Substitutions in an antibody Fv modelled against a Motilimonas DUF6572 protein

The target was a DUF6572 domain-containing protein from Motilimonas.

Target sequence, possibly a single domain: MSIEQIDQIDLISIDQANETLVLTILDTLPWDDEDVHLFALQCKINKYLDFIKTGEVYQAEPEAQGMRMAIELICKYRPHQAATEFLAKVETMLYDDTRVKFNYGPNLSTGYLDADS

Starting Fv, with each chain numbered sequentially: VH: EVQLQESGPSLVKPSQTLSLTCSVTGDSVTSRMWSWIRKFPGNKLEYMGYILVNGVTNYHPSLKSRISITRDTSKNQHYLQLSSVTTEDTATYYCANSFGRYWGEGTLVTVSA VL: DIVLTQSPATLSVTPGDSVSLSCRASQSVLVSLHWYQQKSHESPRLLIKYISLSLSGIPSRFSGSGSGTDFTLSINSVETEDFGMYFCQQSYSDDYTFGGGTKLEIK

Modelled complex:
């Protein structure tokens, strides 16, 4: 599953050392001047928040009770400036509103790929 | 560049179905979210609904029983159908893309006996 | 239904003034708040997306700010071409909504 399935959760995992449930967005889209990518991110993040707020997260992962919550965005391609501004705003506002941590970066095995194809 | 153009009747009788077409040039109708928005007399905007890239639709709750948004890849068009219209549906109808970056020119539709 | 309340309904200013337009949401919309301009006899135009992100072709005198439920569109040094209607719009819920608008008019 990936960011193109805007109504689904791509990956759920537990970071036992930090007592944190991690919900991962797998972002396979290139960054362009079109707003298609930011719209998909908006929808995906909103779905992930609803998954937490409704308690569906505890049905999927009962061991998450009492844990911290984090959303991680794994980008195939390096975000451009507008995307970086959007992501920084998501990080701040998500934490201020809900105490959910937000991070983004590349797949550590491959790094960011070129979007020239 | 992306261009949008609405077409359809300017006058519709109460109880009929309003059918509007949005013709898209400069992009594929399947590559973006497409929206219909209307502006009532008095400068009030209503987001009527949208169709996502995957074909899923979402509609304003007050319209859900009588609205349909569809698309046709071969004609590169998307469509609005609004059934059982009343004079309260008189408005300027706009088609727009994903974030409202591109808008059609709008078409005034009057619902009158 | 997320209700967006814009104030003031009408704002009368002289070209060169700097102004702020308010949009308040009935609940948090996170980052999903956008601003549109509509001049007489024109289609709406997106000015600012996601609270504060600028778009190419939009003058830098337009800026957005705010968080959660309280949002502001700022226009530094209003020009005669800026008079018209301004709307906020949220895309946080699946049921997108517009504010009632603010009319910016010449004093």

All structures and binding outcomes below were predicted by computer modelling, and none was measured.

Design 1. Heavy-chain Leu52Ser replaced a CDR-H2 leucine that packed against target Ile6 and Phe39. Predicted stability was essentially unchanged, so the starting Fv remained the reference, the best design so far. Serine made no lasting contact, but heavy-chain Tyr50 now lay against target Phe39, which may have compensated for the lost hydrophobic surface.

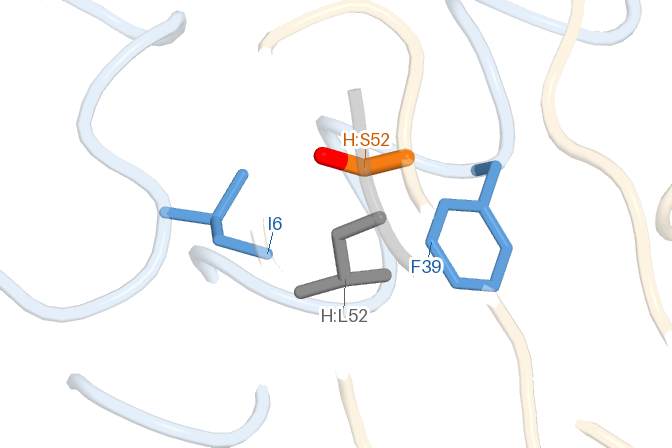
Heavy-chain Leu52Ser near target Ile6 and Phe39, with the old side chain in gray, the new one in orange and target residues in blue. Dashes in these pictures mark polar contacts in a single prediction; only those that persist from model to model count as bonds in the text.

Design 2. Light-chain Leu30Val shortened a CDR-L1 side chain that rested on target Met93 and Leu94. The substitution was predicted to destabilize the complex and was dropped. Valine only grazed target Leu49, Met93, Leu94 and Asp97, and light-chain Ile51 lost its packing on target Lys89 and Met93. Branching close to the backbone may have disturbed the local fit, with nothing gained in return.

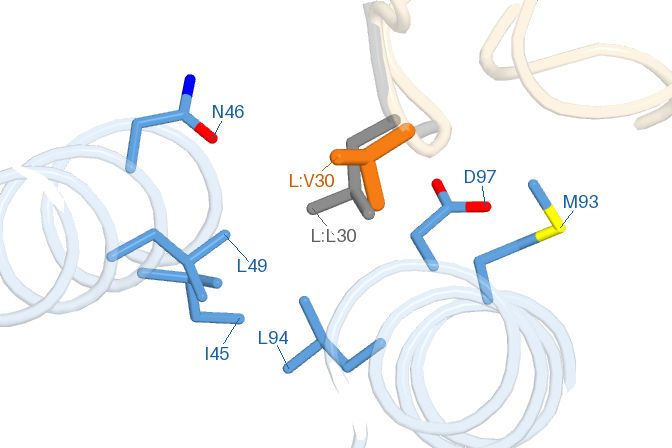
Light-chain Leu30Val near target Leu49, Met93, Leu94 and Asp97.

Design 3. Heavy-chain Phe99Arg was combined with light-chain Val31Tyr and Ile51Val. Phe99, in CDR-H3, had packed on target Asp35, Leu38 and Phe39. Val31 had contacted target Phe86, Lys89 and Val90, and Ile51 target Lys89 and Met93. The set was predicted to destabilize the complex severely, and the reference stood. No reliable binding arrangement emerged. A charge on the Leu38 and Phe39 surface or crowding by the tyrosine could have been responsible.

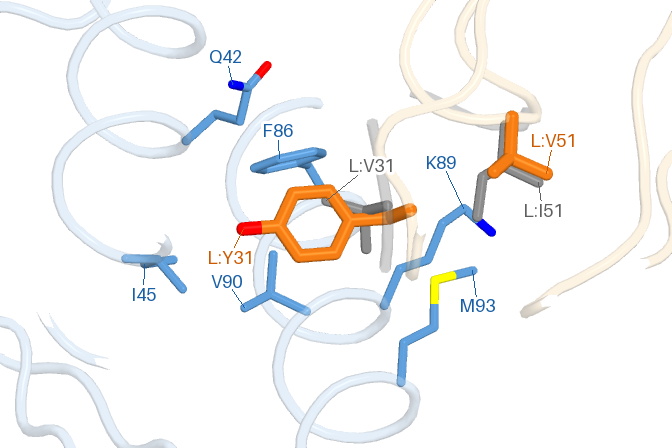
Light-chain Val31Tyr and Ile51Val near target Phe86, Lys89, Val90 and Met93.

Design 4. The light chain received Ser28Asn, Ser32His and Tyr50Val. Ser28 had hydrogen-bonded to target Asp97 and Ser32 to target Gln42, while Tyr50 had also bonded to Gln42 and packed on it, Leu38 and Phe86. A large destabilization was predicted, and none of the substitutions was kept. The Fv could not be placed with confidence. Histidine may have crowded Gln42, and valine was probably too short to cover the tyrosine's site.

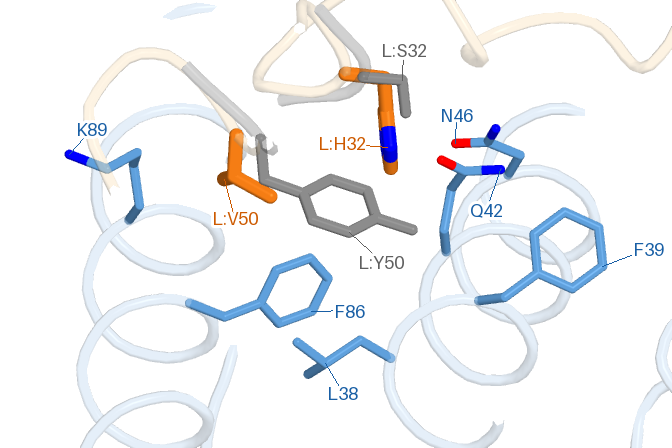
Light-chain Tyr50Val and Ser32His, overlaid on the reference pose, near target Leu38, Gln42, Asn46 and Phe86.

Design 5. Heavy-chain Leu52Thr accompanied light-chain Ser52Arg and Leu55Tyr. The heavy-chain leucine had contacted target Ile6 and Phe39. In CDR-L2, Ser52 had hydrogen-bonded to target Lys89, and Leu55 had brushed target Asp35. This combination was predicted to be strongly destabilizing and was discarded. Its orientation on the target was uncertain. Since design 1 had tolerated the loss of the heavy-chain leucine, suspicion fell more on the light chain, where arginine could have repelled Lys89.

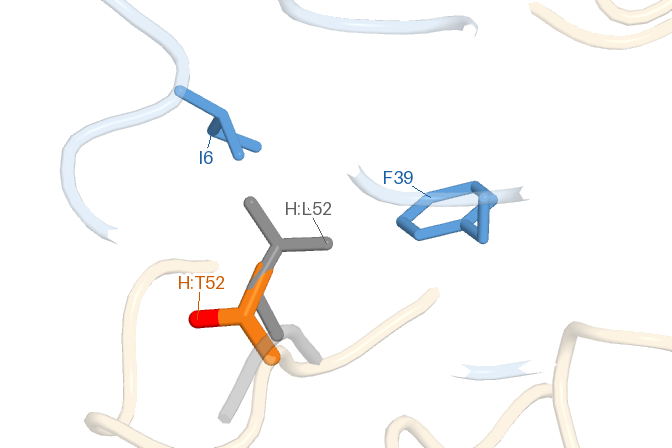
Heavy-chain Leu52Thr, overlaid on the reference pose, near target Ile6 and Phe39.

Design 6. Light-chain Leu30Ile, Tyr50Trp and Ser52Arg altered the residues that had contacted, respectively, target Met93 and Leu94, target Leu38, Gln42 and Phe86, and target Lys89. Together they were predicted to destabilize the complex greatly, leaving the reference unchanged. There was no dependable model of the new contacts. The bulk of tryptophan and the positive charge near Lys89 were both plausible causes.

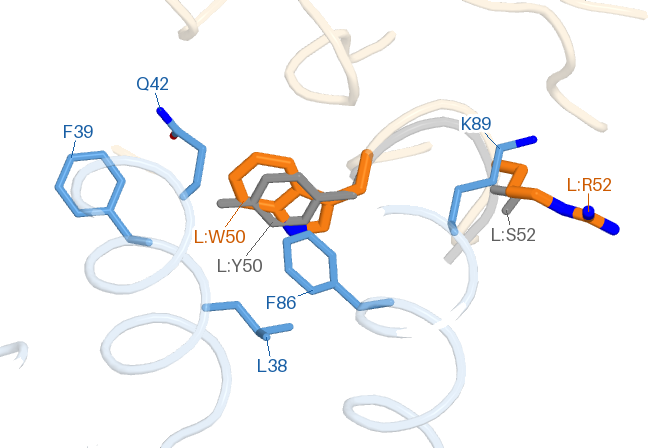
Light-chain Tyr50Trp and Ser52Arg near target Leu38, Gln42, Phe86 and Lys89.

Design 7. Light-chain Ser93Lys changed a CDR-L3 residue that had no persistent target contact. It was predicted to stabilize the complex, and this design became the reference. The lysine formed a salt bridge with target Asp50, the likely source of the gain, and heavy-chain Tyr50 came to rest on target Phe39. These apparently outweighed the loss of heavy-chain Phe99 packing on target Asp35 and of hydrogen bonds from light-chain Tyr50 to target Gln42 and from the light-chain Tyr92 backbone to target Asn46.

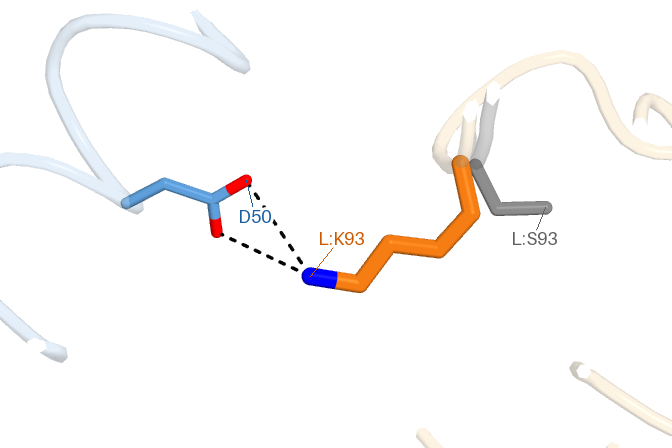
Light-chain Ser93Lys near target Asp50.

Design 8. Light-chain Val31Arg, Ser32Thr and Tyr92Trp each enlarged a contacting side chain. Val31 had packed on target Phe86, Lys89 and Val90, Ser32 had bonded to target Gln42, and Tyr92 had lain against target Asn46 and Leu49. The predicted effect was a major destabilization, so the design was set aside. No well-defined complex was obtained. Arginine seemed ill-suited to a largely hydrophobic site beside a lysine, although the other enlargements may also have contributed.

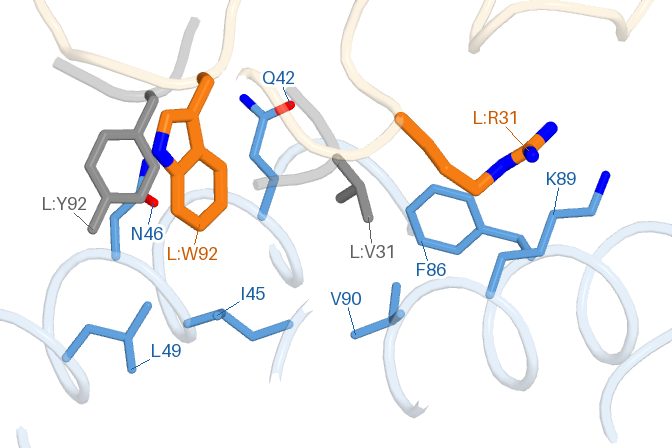
Light-chain Val31Arg and Tyr92Trp near target Asn46, Leu49, Phe86, Lys89 and Val90.

Design 9. Heavy-chain Ser98Arg and Phe99Tyr were made with light-chain Ser28Asn. Ser98 had lightly touched target Asp35, Phe99 had packed on target Phe39, and Ser28 had bonded to target Asp97. The substitutions were predicted to destabilize the complex sharply and were not retained. The binding geometry was unresolved. Although arginine could in principle pair with Asp35, CDR-H3 may have lacked room for it or for the tyrosine hydroxyl.

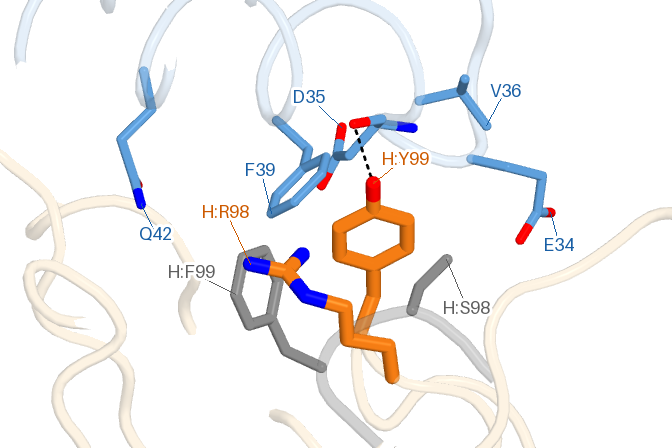
Heavy-chain Phe99Tyr and Ser98Arg near target Glu34, Asp35, Phe39 and Gln42.

Design 10. Heavy-chain Asn54Ser was joined by light-chain Leu53Phe and Tyr92Ile. Asn54 had been in marginal contact with target Glu4, Leu53 had packed on target Glu85, and Tyr92 on target Asn46 and Leu49. The reference was kept, because the variant was predicted to destabilize the complex substantially. Its placement was too uncertain to assign contacts. Isoleucine may have been a poor replacement for the flat ring at position 92, or phenylalanine too bulky at 53.

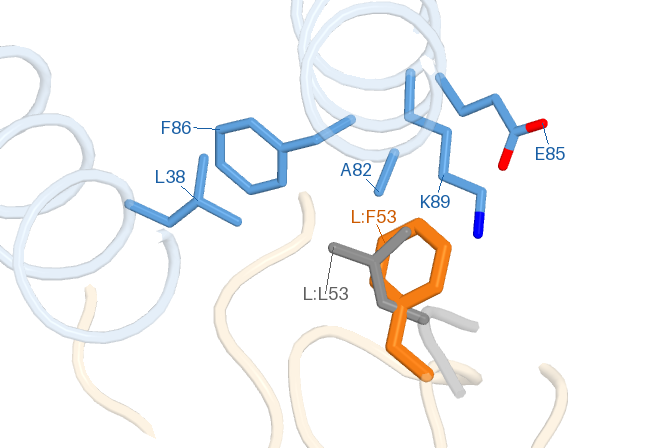
Light-chain Leu53Phe near target Glu85, Phe86 and Lys89.

Design 11. Heavy-chain Tyr50Ile was tested with light-chain Ser32His and Lys49Asn. The tyrosine had packed on target Phe39, the serine had bonded to target Gln42, and the framework lysine had formed salt bridges with target Glu34 and Asp35. Severe destabilization was predicted, and the design went no further. No trustworthy interface was modelled. Removing the positive charge facing this acidic pair was one likely cost, but it could not be separated from the other changes.

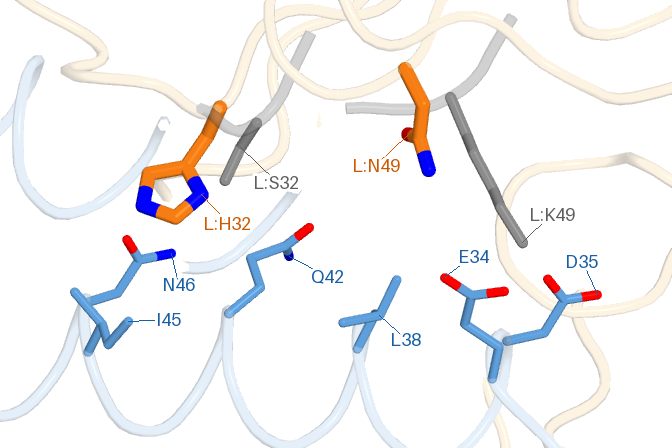
Light-chain Ser32His and Lys49Asn near target Glu34, Asp35, Gln42 and Asn46.

Design 12. The light-chain substitutions were Lys49Arg, Tyr50Thr and Lys93His. Lys49 had paired with target Glu34 and Asp35, and Lys93 with target Asp50. Tyr50 had packed on target Leu38, Gln42 and Phe86 and bonded to the target Phe39 backbone. They were predicted to destabilize the complex heavily and were abandoned. The Fv found no convincing position. Arginine preserved the charge at 49, whereas threonine, like valine earlier, was short and branched and may have left the site at 50 unfilled.

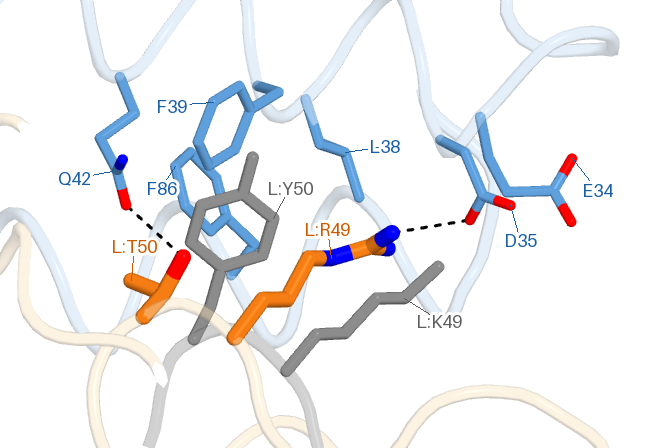
Light-chain Tyr50Thr and Lys49Arg near target Glu34, Asp35, Leu38, Gln42 and Phe86.

Design 13. Heavy-chain Arg32Lys was combined with light-chain Leu30Ala and Tyr50Met. Arg32, in CDR-H1, had no stable contact in the reference. Leu30 had packed on target Met93 and Leu94, and Tyr50 had contacted target Leu38, Gln42, Phe86 and the Phe39 backbone. The combination was predicted to stabilize the complex and became the reference.

Lys32 formed a salt bridge with target Asp33, Met50 packed on target Gln42 and Phe86, and Ala30 only skimmed target Asn46 and Leu49. Heavy-chain Ser98 and Phe99 gained packing on target Asp35, and Ser98 also on Phe39. Light-chain Val31 lost target Lys89, and light-chain Ser91 lost its backbone bond to target Gln42. Flexible methionine may have let CDR-H3 settle closer, but no substitution could be credited alone. Position 30 evidently did not need a large side chain in this setting.

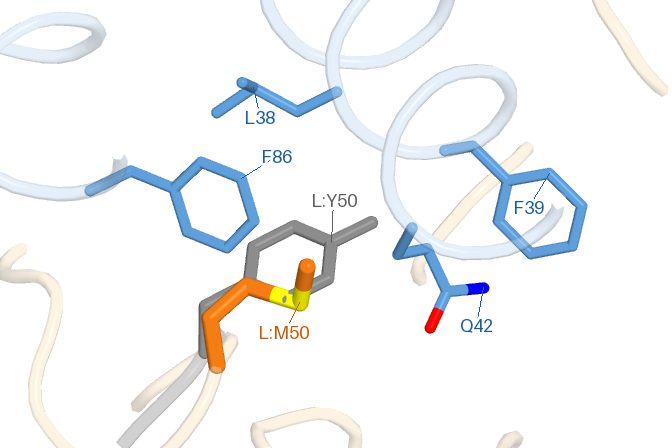
Light-chain Tyr50Met near target Leu38, Phe39, Gln42 and Phe86.

Design 14. Heavy-chain Val56Ala was made with light-chain Leu53Glu and Lys93Gly. Val56 had no regular target contact, Leu53 had packed on target Phe86 and Lys89, and Lys93 had paired with target Asp50. Stabilization of the complex was predicted, and all three were carried into the new reference. Glu53 kept the Phe86 packing and added a salt bridge with Lys89, while Ala56 and Gly93 made no sustained contact. The new charge pair was a plausible, though not isolated, explanation. The bridge to Asp50 was dispensable in this background.

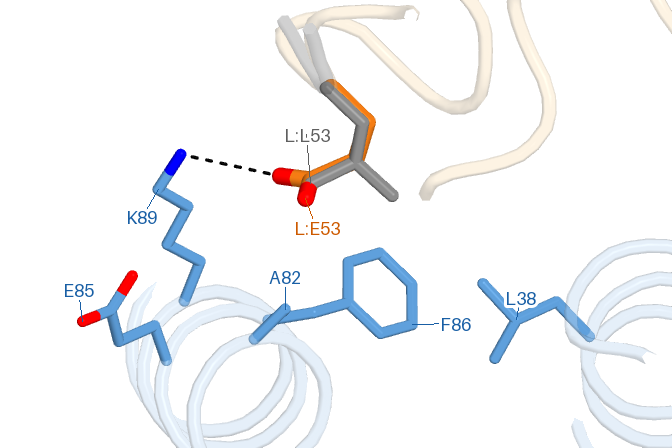
Light-chain Leu53Glu near target Glu85, Phe86 and Lys89.

Design 15. Heavy-chain Ser31Trp accompanied light-chain Gln27Asp and Ser32Gln. Ser31 had grazed target Asp33 and Val36, Gln27 had hydrogen-bonded to target Lys53, and Ser32 to target Gln42 and Asn46. The design was predicted to destabilize the complex profoundly and was not adopted. No credible binding mode was found. Aspartate could have complemented Lys53, but either enlarged serine position may have clashed with the target.

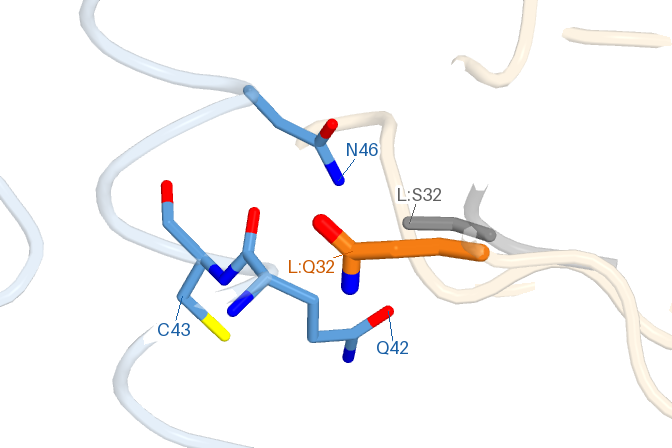
Light-chain Ser32Gln, overlaid on the reference pose, near target Gln42, Cys43 and Asn46.

Design 14 was the best overall, with a confidently modelled interface and a large predicted stabilization over the starting Fv. It carried heavy-chain Arg32Lys and Val56Ala and light-chain Leu30Ala, Tyr50Met, Leu53Glu and Ser93Gly.

Final Fv: VH: EVQLQESGPSLVKPSQTLSLTCSVTGDSVTSKMWSWIRKFPGNKLEYMGYILVNGATNYHPSLKSRISITRDTSKNQHYLQLSSVTTEDTATYYCANSFGRYWGEGTLVTVSA VL: DIVLTQSPATLSVTPGDSVSLSCRASQSVAVSLHWYQQKSHESPRLLIKMISESLSGIPSRFSGSGSGTDFTLSINSVETEDFGMYFCQQSYGDDYTFGGGTKLEIK

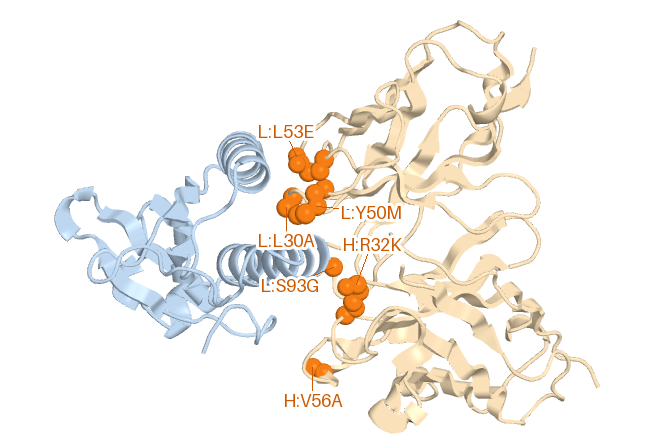
The final complex, with the target in pale blue, the Fv in pale orange and side chains that differ from the start as orange spheres.

The predictions favored a binder that covered the target's helical face with hydrophobic side chains. Heavy-chain Phe99, Met33 and Tyr50 and light-chain Tyr96 gathered around target Phe39. Light-chain Met50 lay on target Phe86, Val31 and Ile51 on target Met93, and Tyr92 on target Asn46 and Leu49. Small polar residues suited the hydrogen-bonding sites, with light-chain Ser32 and Ser91 at target Gln42 and Asn46, and light-chain Ser28 at target Asp97. Complementary charges completed the favored interface: heavy-chain Lys32 and Arg101 and light-chain Lys49 faced target Asp33, Glu34 and Asp35, and light-chain Glu53 faced target Lys89.

The predictions disfavored valine at light-chain 30. They also weighed against larger residues at light-chain 31 and 32, short branched residues or tryptophan at light-chain 50, arginine near target Lys89, and replacement of heavy-chain Phe99 or light-chain Tyr92, although these were tested only alongside other substitutions.